Engineer: The target is a Clostridium ferric uptake regulator of the Fur family: MKLNNKGFRKKPIHIHFKCNKCNSIIDIDYKNLVLEYLKLNTFIEKENGLLIYDEEIMLNGVCHKCMEDSNA

The starting design is an 84-residue minibinder: SLRLRRLLRRLKRLVEQLIAAKSYREADPIVEEIVRASDEIIEEASSEDIKTLAEITKDHALRHPLEAKNMKKAIVMSIEQALN

Where do they meet?

Analyst: Binder helices 3 and 4 lie against a target helix bearing Val34, Leu35, Leu38 and Lys39. Helix 4 and the loop before it also reach target loops around Pro12 and Leu51 to Asp54. All structures and binding effects here are computed, with no experimental test.

Engineer: What does E67R do in that binder loop?

Analyst: It is predicted to be tolerated, with little change, so the start remains the incumbent. Arginine keeps glutamate's packing on target Leu51 and adds target Tyr53. Charge seems to matter little here.

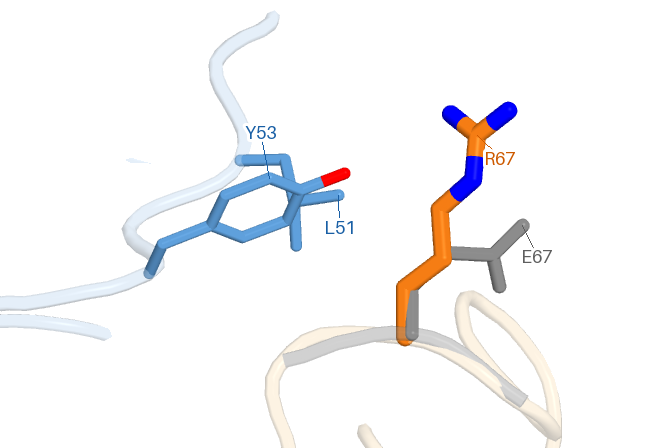
E67R beside target Leu51 and Tyr53, with the old side chain gray, the new one orange and target residues blue. Each close-up shows one of several predicted models, with close polar atoms joined by dashes; the text counts only contacts that most of the models share.

Engineer: And I56K, in helix 3?

Analyst: The design is far less likely to bind, by the model, and has no reliable pose. Isoleucine rests on target Leu38 and Lys39, so lysine probably brings a positive charge into a greasy spot beside another lysine.

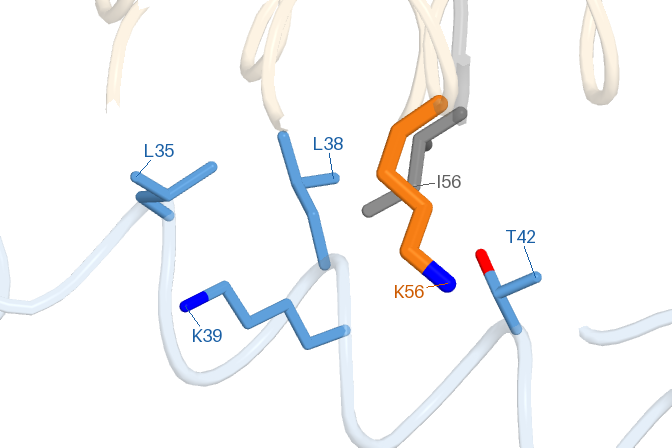
I56K with target Leu35, Leu38, Lys39 and Thr42.

Engineer: What about I75L, in helix 4?

Analyst: It is predicted to strengthen binding and becomes the incumbent. Both isomers contact target Leu38. Binder Asn70 gains a hydrogen bond to the backbone of target Lys11, while binder Met71 trades target Ile52 for Asp54. Moving the side chain's branch may seat the helix better.

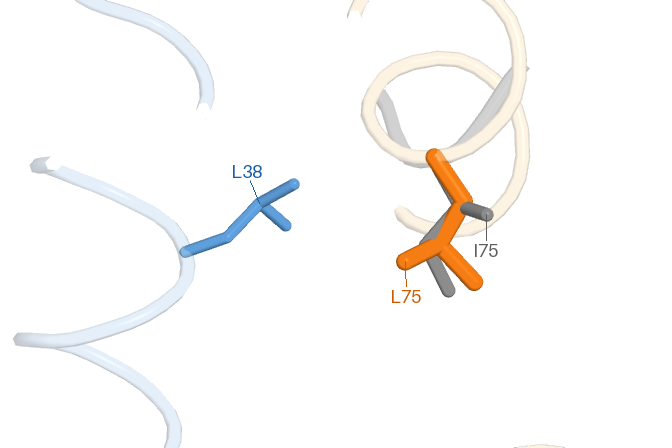
I75L against target Leu38.

Engineer: How does I56Y fare?

Analyst: It is expected to reduce affinity sharply, and the model finds no convincing placement. Tyrosine's ring is probably too bulky for the space isoleucine fills against target Leu38 and Lys39.

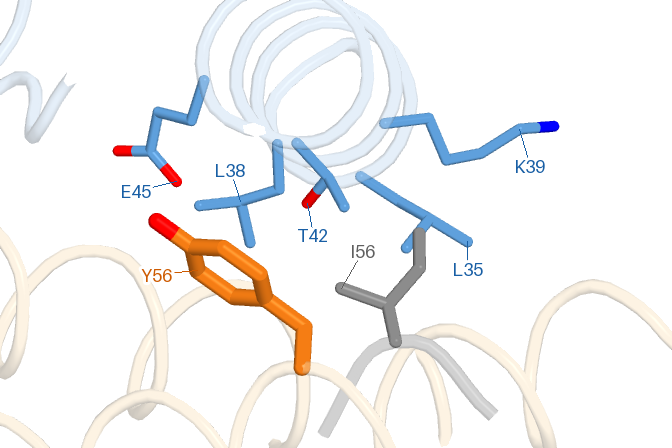
I56Y among target Leu35, Leu38, Lys39, Thr42 and Glu45.

Engineer: And I56K with Leu75 now in the binder?

Analyst: It scores far below the incumbent, again without a dependable pose. Leu75 apparently cannot make up for replacing the hydrophobic contact with target Leu38 and Lys39.

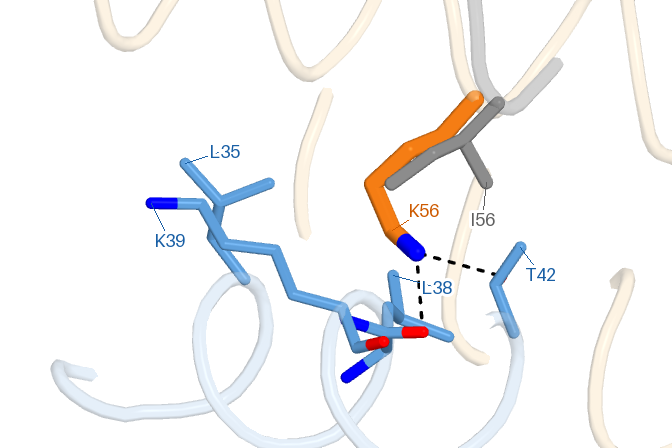
I56K near target Leu35, Leu38, Lys39 and Thr42.

Engineer: What happens with E67I?

Analyst: This edit is predicted to weaken binding. Isoleucine still touches target Leu51, but binder Ala68 loses that contact and binder Asp59 loses its salt bridge to target Lys46. Since glutamate and arginine both serve, the loop may prefer a long, flexible, polar side chain.

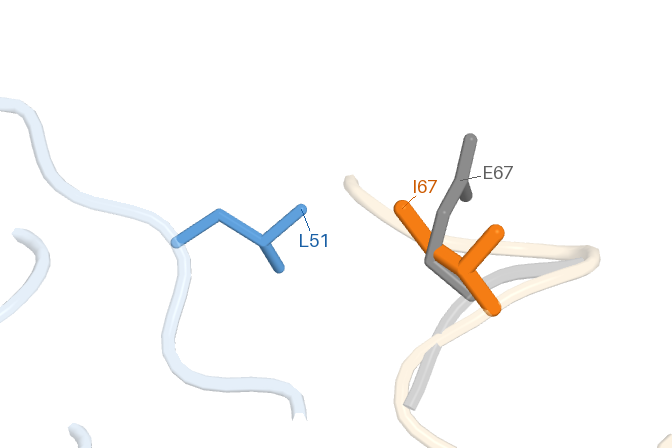
E67I at target Leu51, with the old binder superimposed on the new pose.

Engineer: What does N70K do in helix 4?

Analyst: It makes binding less likely, by the model. Lysine forms a salt bridge with target Asp54 but gives up asparagine's packing on target Pro12 and its hydrogen bond to the Lys11 backbone. The short amide's fit seems worth more than the charge pair.

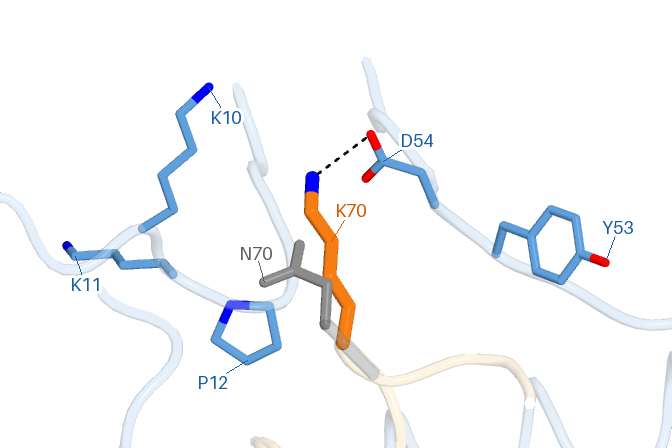
N70K with target Lys10, Lys11, Pro12, Tyr53 and Asp54.

Engineer: How about D49K+K73R+Q81A, across helices 3 and 4?

Analyst: The set is predicted to be very damaging. Binder Lys49 keeps target Leu35 but loses aspartate's salt bridge to target Lys39. Binder Ala81 drops the hydrogen bond to the backbone of target Lys31, and position 73 only grazes the target either way. No single edit can be blamed.

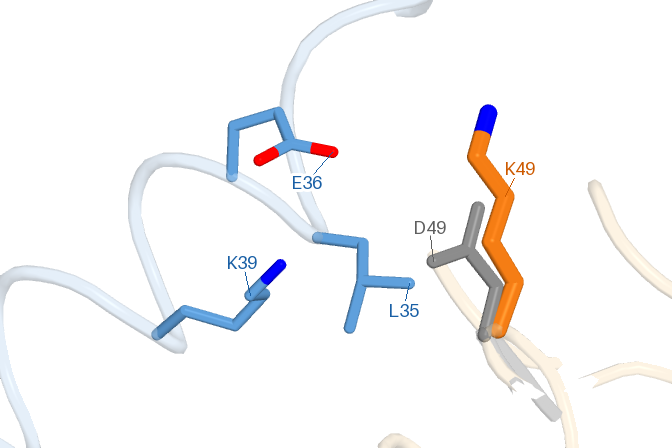
D49K beside target Leu35, Glu36 and Lys39.

Engineer: And M77F, in helix 4?

Analyst: It scores below the incumbent. Methionine lies on target Tyr30 and Val34, whereas phenylalanine meets Pro12, Lys31 and Val34. Binder Asn70 and Met71 both lose target Pro12, suggesting that the rigid ring crowds them away.

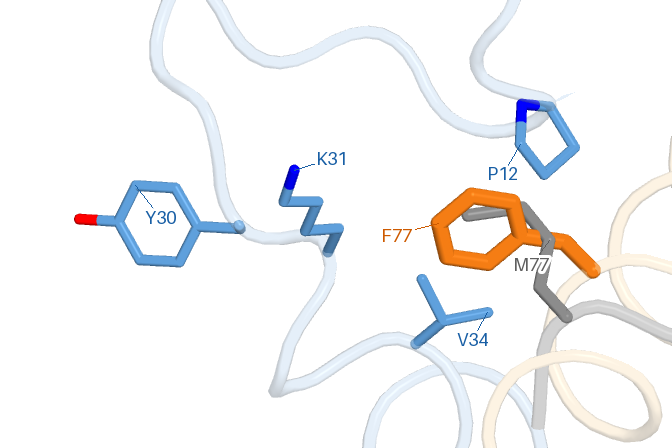
M77F among target Pro12, Tyr30, Lys31 and Val34.

Engineer: What about K22E, in another binder loop?

Analyst: It is expected to enhance affinity and is carried forward. Neither residue makes lasting contact with the target. Binder Met71 picks up target Ile13, but the contacts do not explain how this distant charge reversal helps.

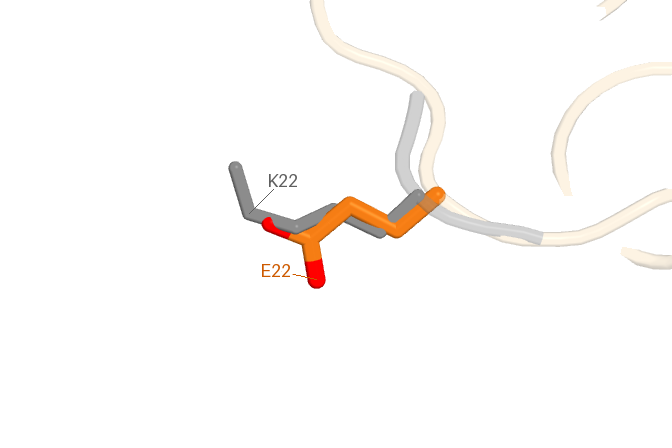
K22E, with no target residue near enough to draw.

Engineer: How does E67D+A68D+A74N fare?

Analyst: Binding becomes much less likely, by the model, with no trustworthy pose. The binder's loop positions 67 and 68 cover target Leu51, with Ala68 also on Tyr53, and Ala74 in helix 4 sits on target Pro12. Short polar groups probably suit these nonpolar patches poorly, though their separate effects are unknown.

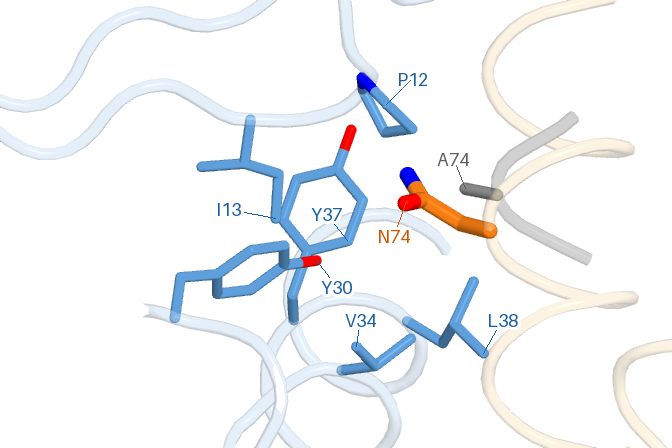
A74N with target Pro12, Ile13, Tyr30, Val34, Tyr37 and Leu38.

Engineer: What does S78V do in helix 4?

Analyst: It is predicted to weaken binding greatly. Valine adds target Leu35 to serine's contact with Val34, yet binder Leu75 loses target Leu38 and binder Met71 loses target Pro12 and Ile13. The extra bulk may wedge the helix out of place.

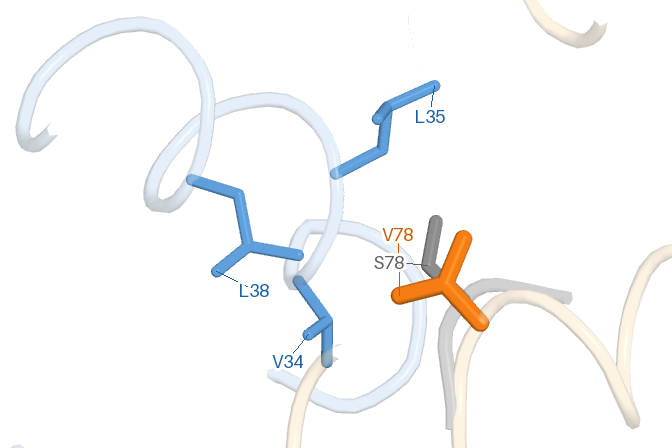
S78V facing target Val34, Leu35 and Leu38.

Engineer: And Q81K, near the end of that helix?

Analyst: It scores about level with the incumbent and is not kept. Lysine preserves glutamine's hydrogen bond to target Asn32 and also packs against it. Either long hydrogen-bond donor appears adequate.

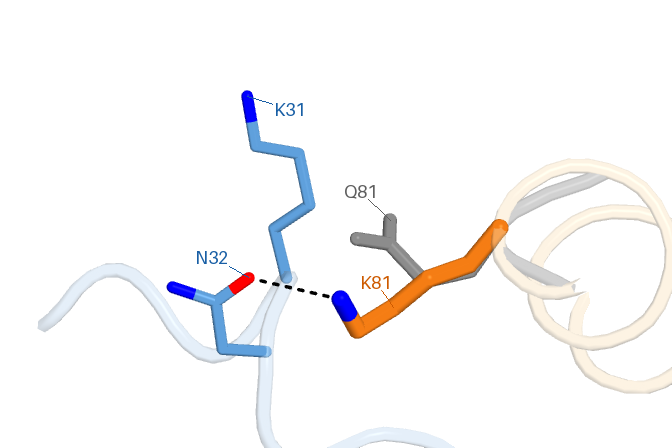
Q81K beside target Lys31 and Asn32.

Engineer: What about R63E+M71V+Q81L, in helices 3 and 4?

Analyst: Together they are expected to reduce affinity severely. Binder Glu63 removes arginine's possible repulsion with target Lys46 but finds no steady partner. Binder Val71 only brushes the target, where methionine spans Pro12, Ile13, Tyr53 and Asp54. Binder Leu81 cannot hydrogen-bond to target Asn32. Losing methionine's reach is a plausible cause, but it is not isolated.

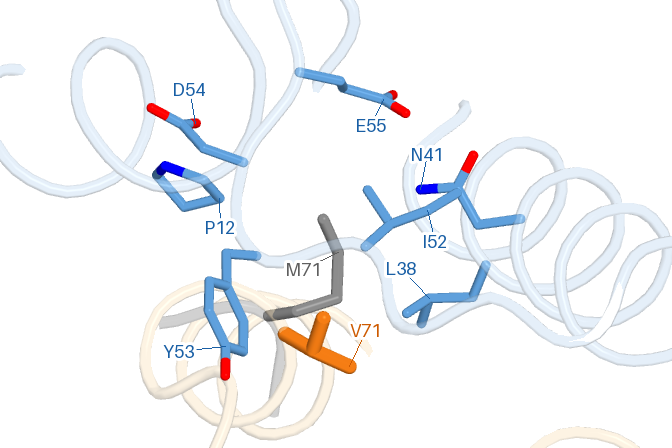
M71V with target Pro12, Leu38, Asn41, Ile52, Tyr53, Asp54 and Glu55.

Engineer: How does D49L do in helix 3?

Analyst: It scores far below the incumbent. Leucine keeps target Leu35 and removes a like charge near target Glu36, but forfeits the salt bridge to target Lys39. Binder Met71 and Met77 also lose contacts, so aspartate may help position the whole binder.

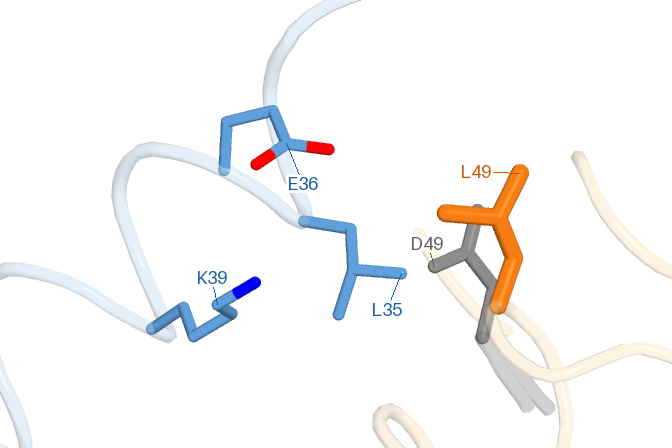
D49L near target Leu35, Glu36 and Lys39.

Engineer: And I56L?

Analyst: The swap is predicted to be damaging, though less so than lysine or tyrosine. Leucine retains target Leu38 and Lys39 and adds Thr42, while binder Asp49 loses its salt bridge to Lys39. The site seems to select for shape as well as hydrophobicity.

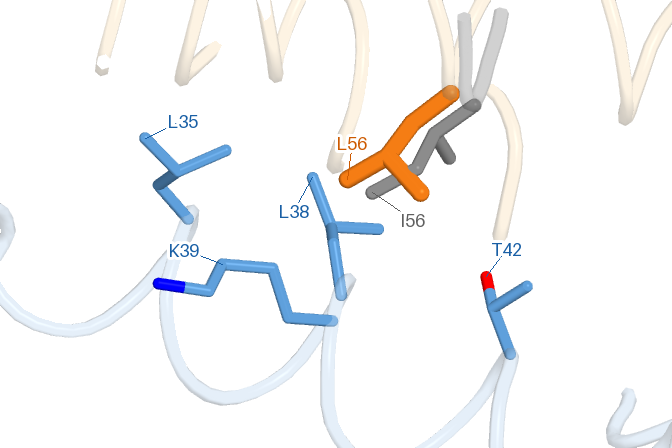
I56L against target Leu35, Leu38, Lys39 and Thr42.

Engineer: What happens with L53I+A68S+K73E, spanning helix 3, the loop and helix 4?

Analyst: The combination is far less likely to bind, by the model. Binder Ile53 loosens leucine's contact with target Leu35. Binder Ser68 exchanges packing on target Leu51 and Tyr53 for a hydrogen bond to the Ile52 backbone. Position 73 still only skims target Lys10. Lost packing may be responsible, but the edits cannot be separated.

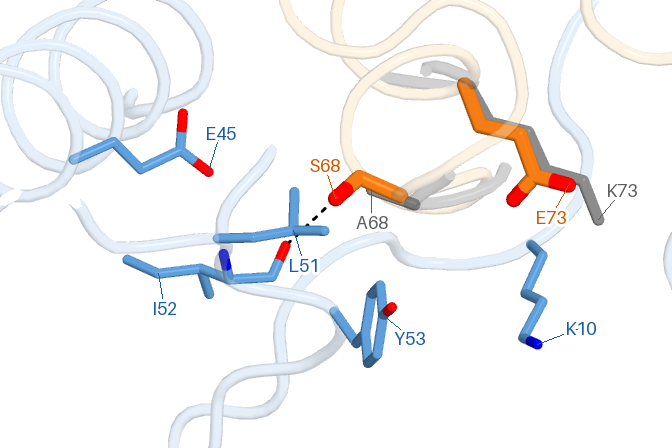
A68S+K73E with target Lys10, Glu45, Leu51, Ile52 and Tyr53, the old binder overlaid on the new pose.

Engineer: What about N70S?

Analyst: It is predicted to weaken binding markedly. Serine stays on target Pro12 but loses the hydrogen bond that asparagine makes to target Asp54 in the incumbent. Taken with lysine, this suggests the position needs a polar group of asparagine's length.

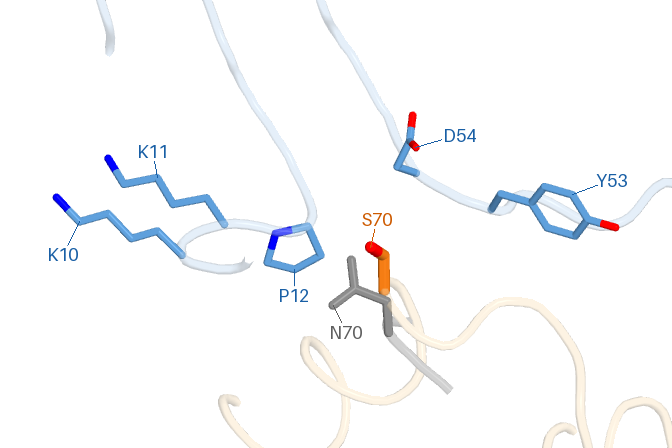
N70S with target Lys10, Lys11, Pro12, Tyr53 and Asp54.

Engineer: And D59P+M77V+Q81K, in helices 3 and 4?

Analyst: This set is predicted to be advantageous and becomes the incumbent. Binder Pro59 gives up the salt bridge to target Lys46. Binder Val77 keeps target Val34 and trades Pro12 and Tyr30 for Lys31, while binder Lys81 packs and hydrogen-bonds at target Asn32. Binder Met71 gains a backbone-to-backbone hydrogen bond with target Tyr53.

Binder Leu53 leaves target Leu35, and binder Asp49 loses its salt bridge, so that bridge alone cannot explain aspartate's value. Q81K alone changes little, which points toward the other edits or the combination.

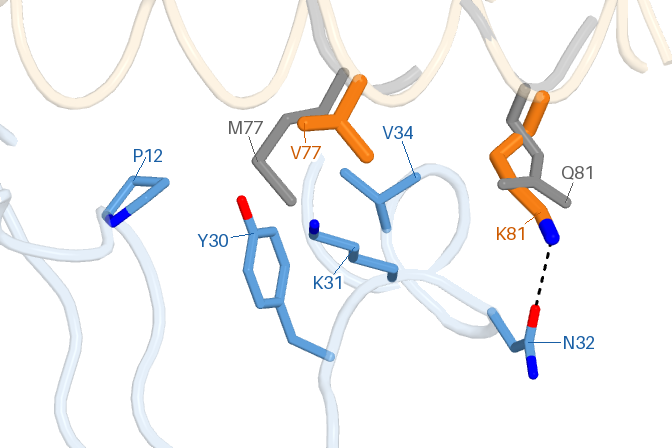
M77V+Q81K with target Pro12, Tyr30, Lys31, Asn32 and Val34.

Engineer: Which design is best overall?

Analyst: That one, carrying K22E+D59P+I75L+M77V+Q81K. It has a confidently modeled interface and scores far above the start: SLRLRRLLRRLKRLVEQLIAAESYREADPIVEEIVRASDEIIEEASSEDIKTLAEITKPHALRHPLEAKNMKKALVVSIEKALN

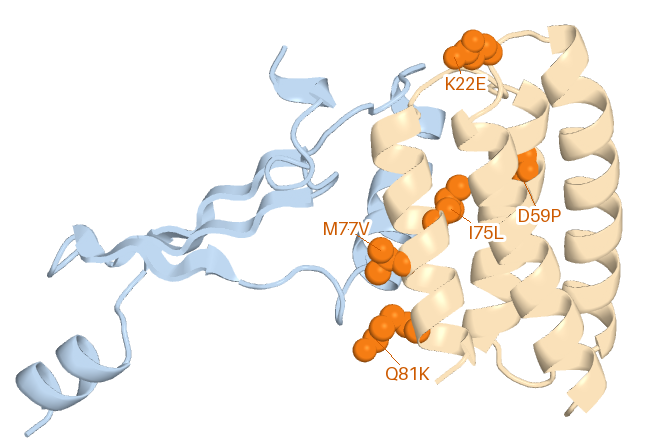
The final complex, with the target pale blue, the binder pale orange and side chains that differ from the start as orange spheres.

Engineer: What does this target want from a binder?

Analyst: The predictions favor closely fitted hydrophobic side chains against target Leu38: isoleucine at binder position 56 and leucine at 75. They also favor aspartate at binder 49, near target Leu35 and Lys39, asparagine at 70 between the target loops, and a small residue at 78 against target Val34.

Binder Met71, Ala68 and Ala74 cover the patch around target Pro12, Leu51 and Tyr53, although the evidence for keeping them, and for Val77, comes from combined edits. Binder positions 67 and 81 accept long polar side chains, and Glu22 is favored without a clear structural reason.

The model argues against lysine, tyrosine or even leucine at binder 56, leucine at 49, isoleucine at 67, a longer or shorter replacement for Asn70, and extra bulk at 77 or 78. An added contact tends not to pay when neighboring residues lose theirs.